# Mutational analysis of a minibinder against a VOC family protein

The binder covers several β-strands and an adjoining loop on a VOC family protein from Streptosporangiales, a surface that mixes hydrophobic, polar and acidic side chains. All structures and binding outcomes here are computed estimates, not measurements.

Target sequence: MVRIPTVEERAMPGIYPIIGYRDAPAMIDWLCRVFGFERHAVIDGDGGLITHAELTLGADAVVMLGSIQNDTFGLRVPREIQALTGGVYVAVEDPTAHYERARAEGAEIVQELTGNGFGLRYTALDPEGQLWGFGDYRPAPPSA

Starting binder sequence: NNKTVEELYEELSRKSGFLAMRARPVYKKFIESGGDPDEDKRVKKILRQLIELAEERRRAREQQ

Modelled complex:
């Protein structure tokens, strides 16, 4: 008989976006200033590149990023290809305050802050064209 | 301090395959350049920082 460990006995799965940027140092500064991320790890690279960075928002949200280099899976930034293939959604406690901060800092708002009784959200592009959404919707927990 | 770039990369790989993958571009570029002495110090610094990060993240997981 195989014993199934409790939630306390095994790590929960995590999802951590990994984003490549052409100017990762500037993007770390921008994400921290505009979206309120905080630096959790920043490993510099050659010639002002970023080998690896981890930014947090609150206790549990982590995004990873670094500089695009020649052998990084052929990554491109959305501005270079004039297209999106995805986005990052971040659940935040106060979407209104987050939106007001981002707008005041000059973020390119794609979808204004909106809600109709089903939650608040807005969508913005970062300077390299990556799509970001912020709102108070939270998917159901995996084991509620 | 006495380790080569290759030895540090091998150590990083043993501690975290993920962080070794993140370091592969800087490691590969250094090896392909034939080991420029000015780059040697910089690459070792990067690898040591990643090794330290791997250890810090391991300790954090052990405290959960």
């Amino acid at each position: 008989m195989v014993r199934i460990p409790t939630v306390e006995e095994r790590a929960m799965p995590g999802i951590y976006p990994i984003i490549g940027y052409r100017d990762a140092p500037a993007m770390i500064d921008w994400l921290c200033r505009v979206f309120g991320f905080e630096r959790h790890a920043v490993i510099d690279g050659d010639g002002g590149l970023i080998t690896h960075a981890e930014l947090t928002l609150g206790a549990d949200a982590v995004v990873m990023l670094g500089s695009i280099q020649n052998d990084t899976f052929g990554l491109r930034v959305p501005r270079e290809i004039q297209a999106l293939t995805g986005g990052v959604y971040v659940a935040v406690e106060d979407p209104t305050a987050h939106y007001e901060r981002a707008r005041a800092e000059g973020a390119e708002i794609v979808q204004e802050l909106t809600g109709n009784g089903f939650g608040l959200r807005y969508t913005a592009l970062d300077p390299e064209g990556q799509l970001w959404g912020f709102g108070d919707y939270r998917p159901a927990p995996p084991s509620a | 301090n006495n380790k080569t770039v290759e030895e540090l990369y091998e150590e990083l790989s043993r501690k975290s395959g993920f962080l070794a993958m993140r370091a592969r571009p800087v490691y590969k570029k250094f090896i392909e350049s034939g080991g420029d002495p000015d780059e040697d110090k910089r690459v070792k610094k990067i690898l040591r920082q990643l090794i330290e990060l791997a250890e810090e993240r391991r300790r954090a997981r052990e405290q959960q």

The 64-residue binder meets the target through helix 2 and helix 3. Each candidate is compared with the parent sequence, the best design up to that point. All mutations are in the binder.

## 1. R22N

R22N is expected to weaken binding. In helix 2, the arginine packs against target H52 and hydrogen-bonds to both that residue and the backbone of target L65. Asparagine keeps only the H52 hydrogen bond, probably because it is too short to do the rest.

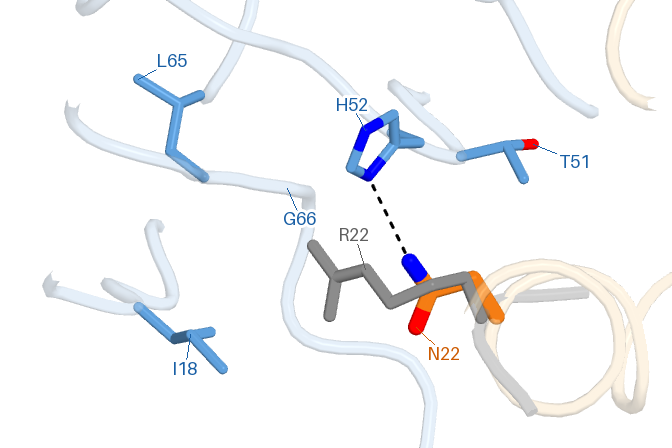
R22N near target H52 and L65, with the old side chain gray, the new one orange and target residues blue. Only one of the repeated predictions is pictured each time, with dashes for its possible hydrogen bonds; the text goes by what most predictions agree on, which may be fewer bonds.

## 2. V26E

V26E in helix 2 strengthens predicted binding. Valine makes no lasting contact, whereas glutamate packs against target T51 and hydrogen-bonds to target T51 and Q69. Its longer, polar side chain appears to reach partners that valine cannot use. This candidate becomes the parent sequence.

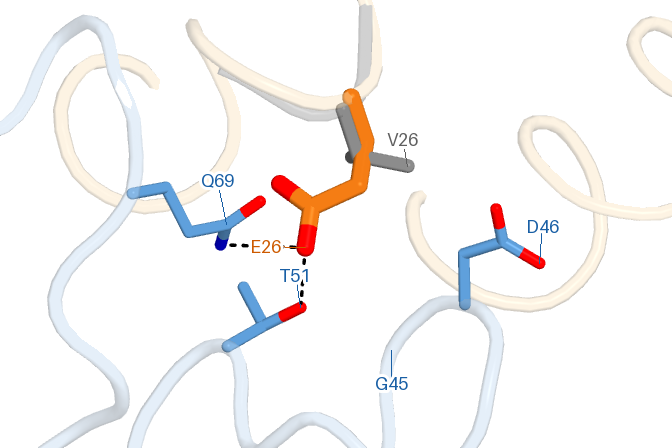
V26E near target T51 and Q69.

## 3. K29A and R57H

The modelled affinity of the K29A/R57H candidate comes out far behind the parent sequence. Alanine removes helix 2's salt bridge to target D46. In helix 3, histidine gives up the arginine's packing and hydrogen bonds at target H40, and a hydrogen bond replaces the salt bridge to target E54. Binder E56 picks up H40, apparently without compensating. Either mutation could account for the decline.

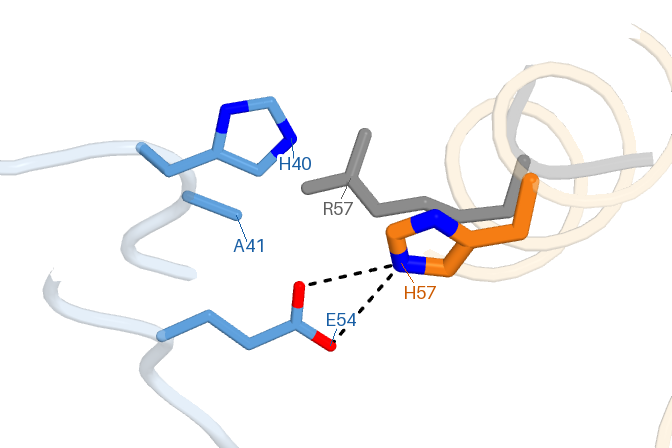
R57H near target H40, A41 and E54.

## 4. L19T and R22F

With L19T and R22F, the binder is predicted to hold the target far more loosely. Both original residues pack against target H52, and the candidate has no reliable bound position. Threonine offers less nonpolar surface and phenylalanine lacks arginine's hydrogen-bond donors, so both may contribute.

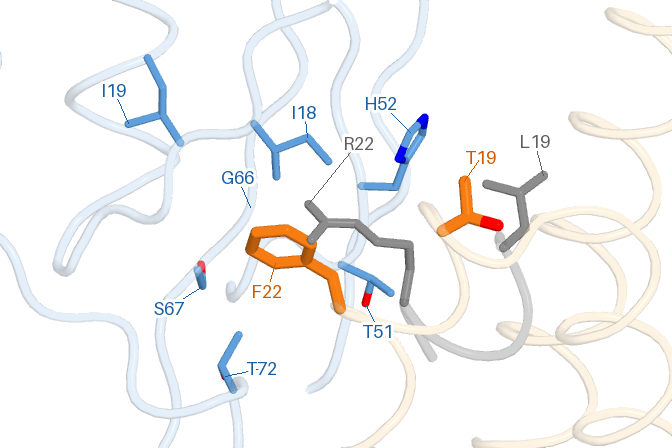
L19T and R22F near target I18, T51 and H52.

## 5. E26H and I46N

The net result of E26H and I46N is poorer predicted binding. Histidine keeps the contacts with target T51 but loses target Q69. Asparagine, in helix 3, trades packing on target G45 for hydrogen bonds to target T51 and the target D44 backbone. The salt bridge from binder K29 also disappears. The new hydrogen bonds may not repay the cost of removing water from a polar side chain.

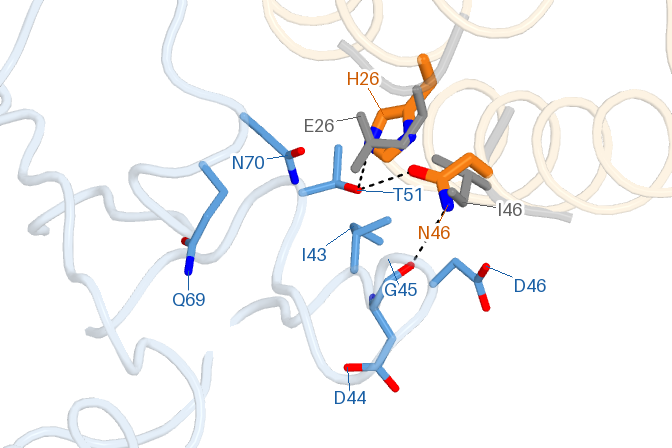
E26H and I46N near target D44, G45, T51 and Q69.

## 6. P25A and L47I

Computed binding increases with P25A and L47I. Proline packs against target Q69, and alanine instead meets target N70. Position 47 has no persistent target contact before or after. Binder F18 and R22 now pack against target F73, and the backbone of binder M21 hydrogen-bonds to target T72, although binder E26 loses its bond to target Q69 and binder R57 one to target H40.

Removing proline may let helix 2 settle against the loop, but an indirect effect of L47I cannot be excluded. Both mutations enter the parent sequence.

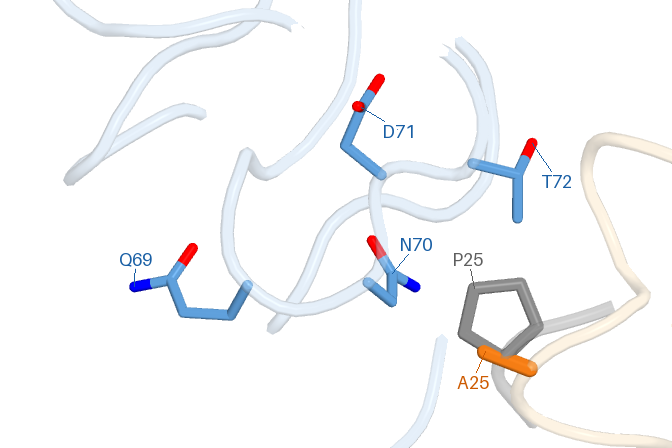
P25A beside target Q69, N70, D71 and T72.

## 7. A25F and K29N

A25F with K29N is expected to weaken binding greatly. Phenylalanine packs against target Q69 and N70, while asparagine only grazes target D46, losing the salt bridge. The recently gained contacts with target T72 and F73 vanish. The bulky ring may push helix 2 off the loop, though its effect is not separable from the lost charge.

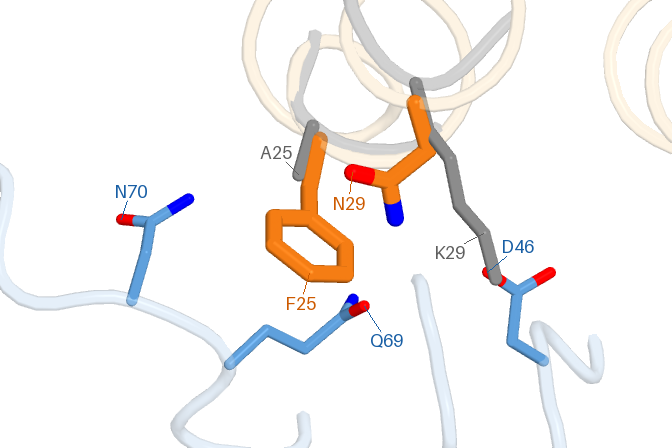
A25F and K29N near target D46, Q69 and N70.

## 8. Q49F and L50S

Q49F and L50S in helix 3 sharply reduce predicted binding. Both original side chains pack against target I43, and the candidate cannot be placed with confidence. A small, polar serine is a poor match for isoleucine, and the added ring may not fit next to it.

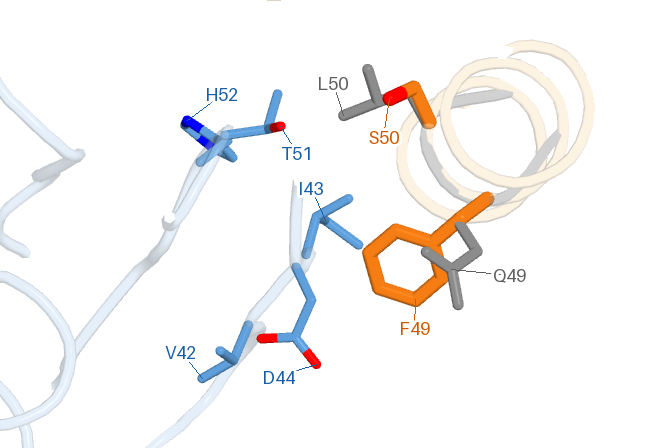
Q49F and L50S near target I43, with the variant overlaid on the earlier pose.

## 9. E26S and L50A

In predicted affinity, the E26S/L50A candidate falls far behind, with no dependable binding mode. In the parent sequence, binder E26 hydrogen-bonds to target T51 and N70, and binder L50 covers target I43. Both replacements are probably too short for these roles.

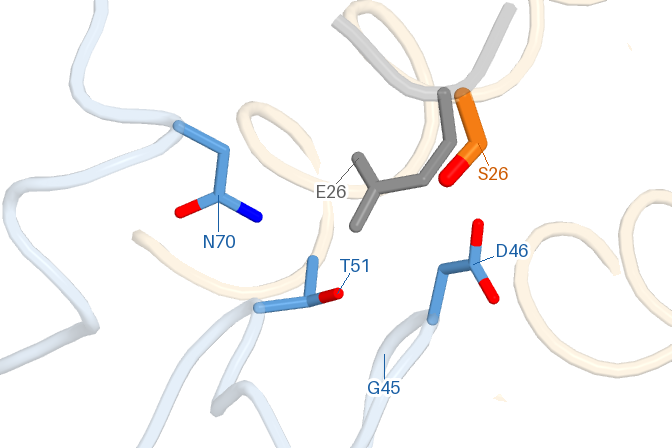
E26S near target T51 and N70, with the variant overlaid on the earlier pose.

## 10. R24M and R57L

The candidate carrying R24M and R57L binds much more loosely in the model. Methionine preserves helix 2's packing on target T72 at position 24. Leucine, which can form neither side-chain hydrogen bonds nor salt bridges, loses target H40 and E54 altogether. This makes R57L the likelier cause, although binder F18 and R22 also lose target F73.

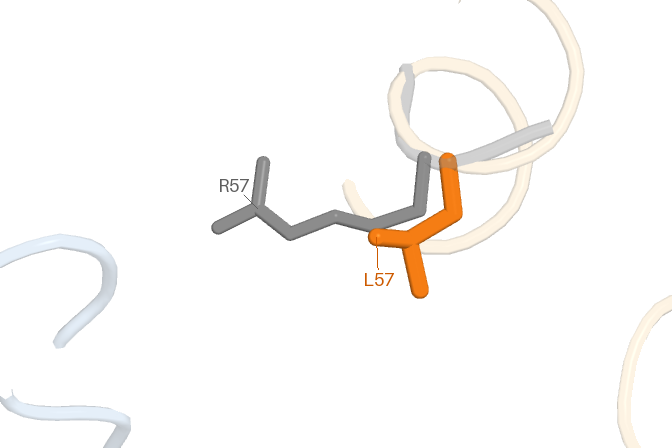
R57L, with the old binder overlaid on the new pose and no target residue close enough to draw.

## 11. M21Q and L50K

For M21Q with L50K, the outcome is far poorer computed binding and an unresolved pose. Binder M21 packs against target T72 and F73, and binder L50 against target I43. Placing an amide and a charge at these largely nonpolar contacts is a plausible cause.

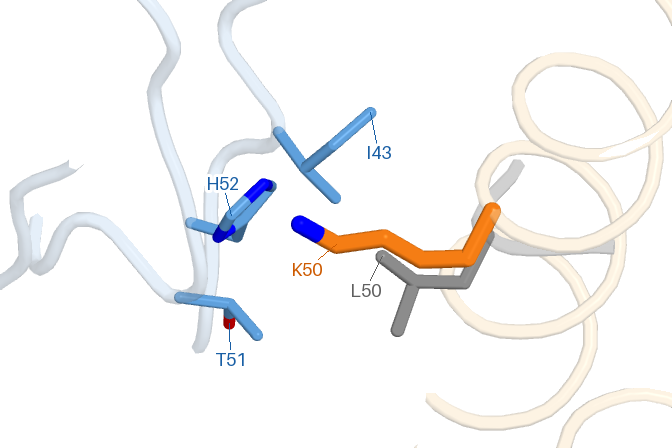
L50K near target I43, T51 and H52, with the variant overlaid on the earlier pose.

## 12. I46L

Predicted binding decreases with I46L. Leucine keeps target T51 but loses target G45. Binder E26 exchanges its bond to target N70 for one to the target D46 backbone, and binder F18 and R22 lose some packing. Asparagine here also misses G45, suggesting that isoleucine's β-branched shape matters beyond its hydrophobicity.

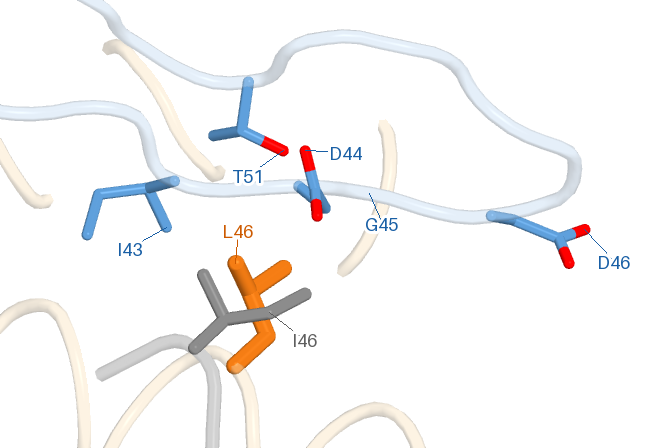
I46L near target G45 and T51.

## 13. F18I and E26K

F18I and E26K together are expected to weaken binding severely, and no convincing complex emerges. Binder F18, in helix 2, spans target I18, M64 and F73, a patch that isoleucine is probably too small to cover. Lysine, meanwhile, cannot accept hydrogen bonds as glutamate does.

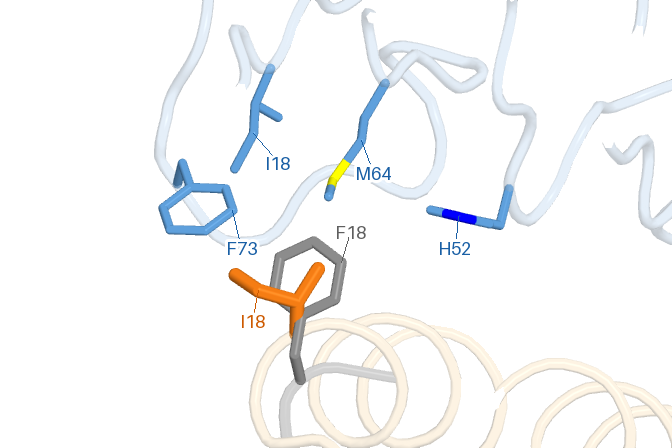
F18I near target I18, M64 and F73.

## 14. F18L and R24G

F18L and R24G in helix 2 greatly weaken modelled binding. Leucine retains only target M64 from the hydrophobic patch. Glycine loses target T72 and may also destabilize the helix. Binder M21, R22 and E26 each give up a loop contact, consistent with a looser fit along the helix.

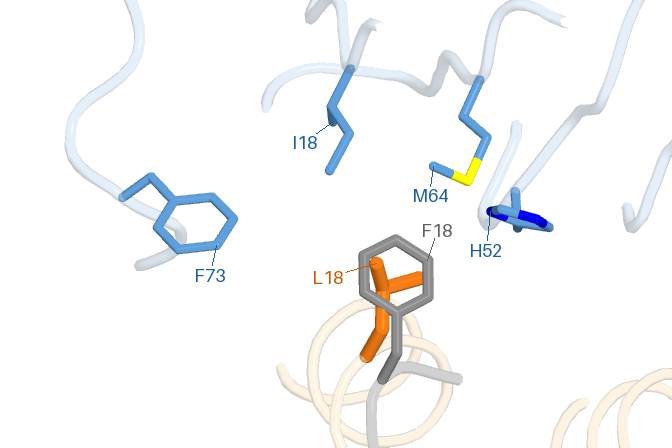
F18L near target I18, H52, M64 and F73.

## 15. F18L and R57K

The computed affinity of the F18L/R57K candidate trails the parent sequence by a wide margin, and its placement is uncertain. Leucine again removes the aromatic ring. Lysine keeps the positive charge but lacks the broad guanidinium group that may let arginine engage target H40 and E54 together.

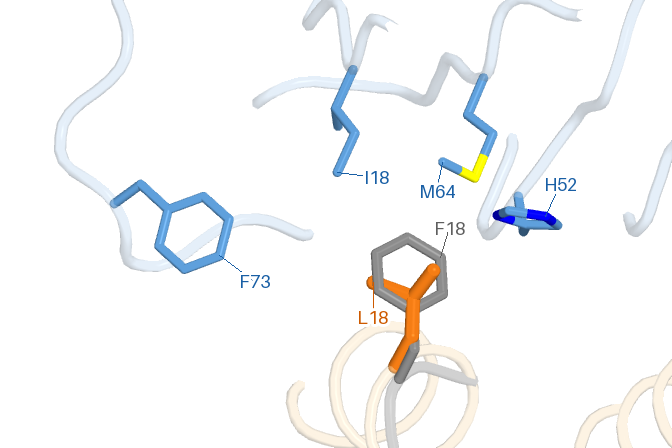
F18L beside target I18, M64 and F73.

## 16. E39K and R42V

With E39K and R42V, the binder is predicted to hold the target more tightly. In helix 3, binder E39 sits close to the like charge of target D46, and lysine replaces that pairing with a salt bridge. Valine keeps the packing on D46 but gives up the arginine's salt bridge. Binder K29 also loses its bridge, while binder E26 gains a hydrogen bond to the D46 backbone.

Relief of repulsion is a reasonable explanation, though neither mutation is tested alone. Both join the parent sequence.

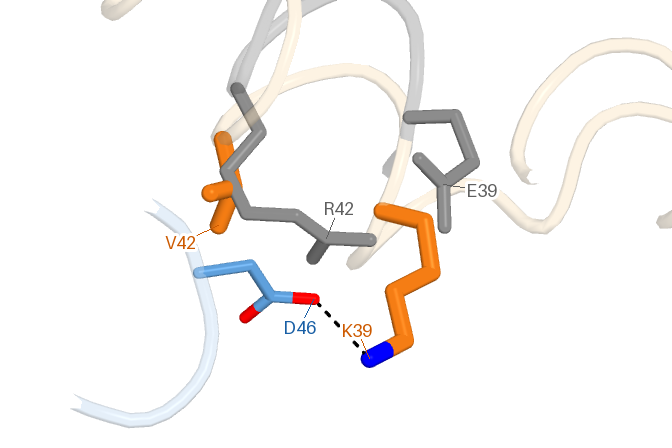
E39K and R42V near target D46.

## 17. M21K and L50S

Overall, M21K with L50S gives much poorer predicted binding, without a credible pose. Lysine brings a charge to where methionine packs against target F73, and serine removes the nonpolar partner of target I43. Either could disrupt hydrophobic packing.

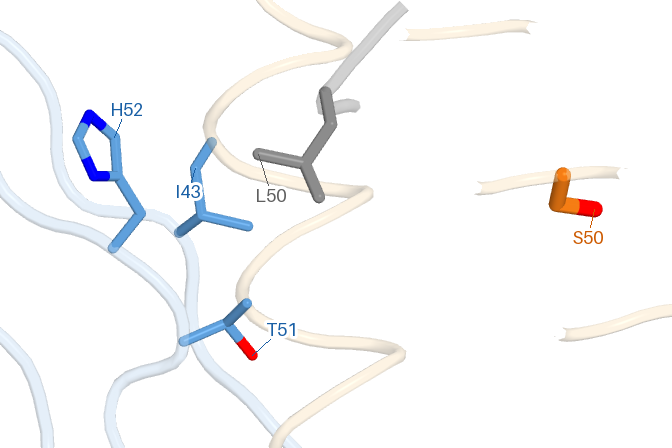
L50S near target I43, T51 and H52, with the variant overlaid on the earlier pose.

## 18. M21F and R57H

Modelled binding decreases with M21F and R57H. Phenylalanine still packs against target F73, but the backbone hydrogen bond to target T72 is lost, as is the loop packing of binder F18, R22 and A25. Histidine again keeps only a hydrogen bond to target E54. Both helices lose contacts, so the cause may be shared.

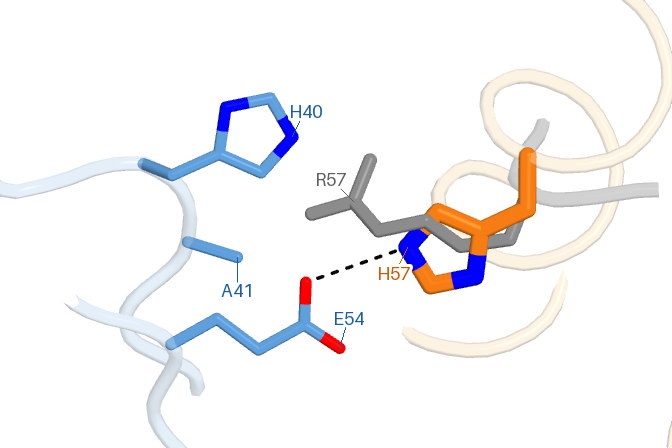
R57H beside target H40, A41 and E54.

## The resulting design

The best design is candidate 16, carrying P25A, V26E, E39K, R42V and L47I. It is predicted to bind far better than the starting sequence, and its interface is modelled with confidence.

Final binder sequence: NNKTVEELYEELSRKSGFLAMRARAEYKKFIESGGDPDKDKVVKKIIRQLIELAEERRRAREQQ

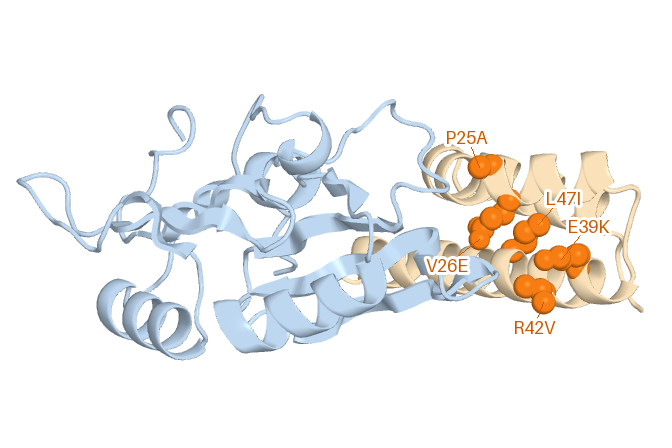
The final complex, with the target pale blue, the binder pale orange and side chains that differ from the start as orange spheres.

## What the target wants from a binder

On helix 2, the predictions favor an aromatic residue at position 18 over target I18, M64 and F73, with leucine at 19 against target H52 and methionine at 21 against target F73. Arginine at 22 reaches target H52 and the L65 backbone. A small residue at 25 suits the loop, and glutamate at 26 supplies hydrogen bonds around target T51.

On helix 3, they favor lysine at 39 and valine at 42 beside target D46, isoleucine at 46 over target G45 and T51, and leucine at 50 against target I43. Arginine at 57 links target H40 and E54.

The predictions disfavor shortening the arginines at 22 and 57, shrinking position 18, adding bulk at 25, placing small or polar residues at 50, and setting a negative charge against the side chain of target D46. Only R22N, V26E and I46L are tested singly, so the other preferences are inferred from paired mutations and modelled contacts.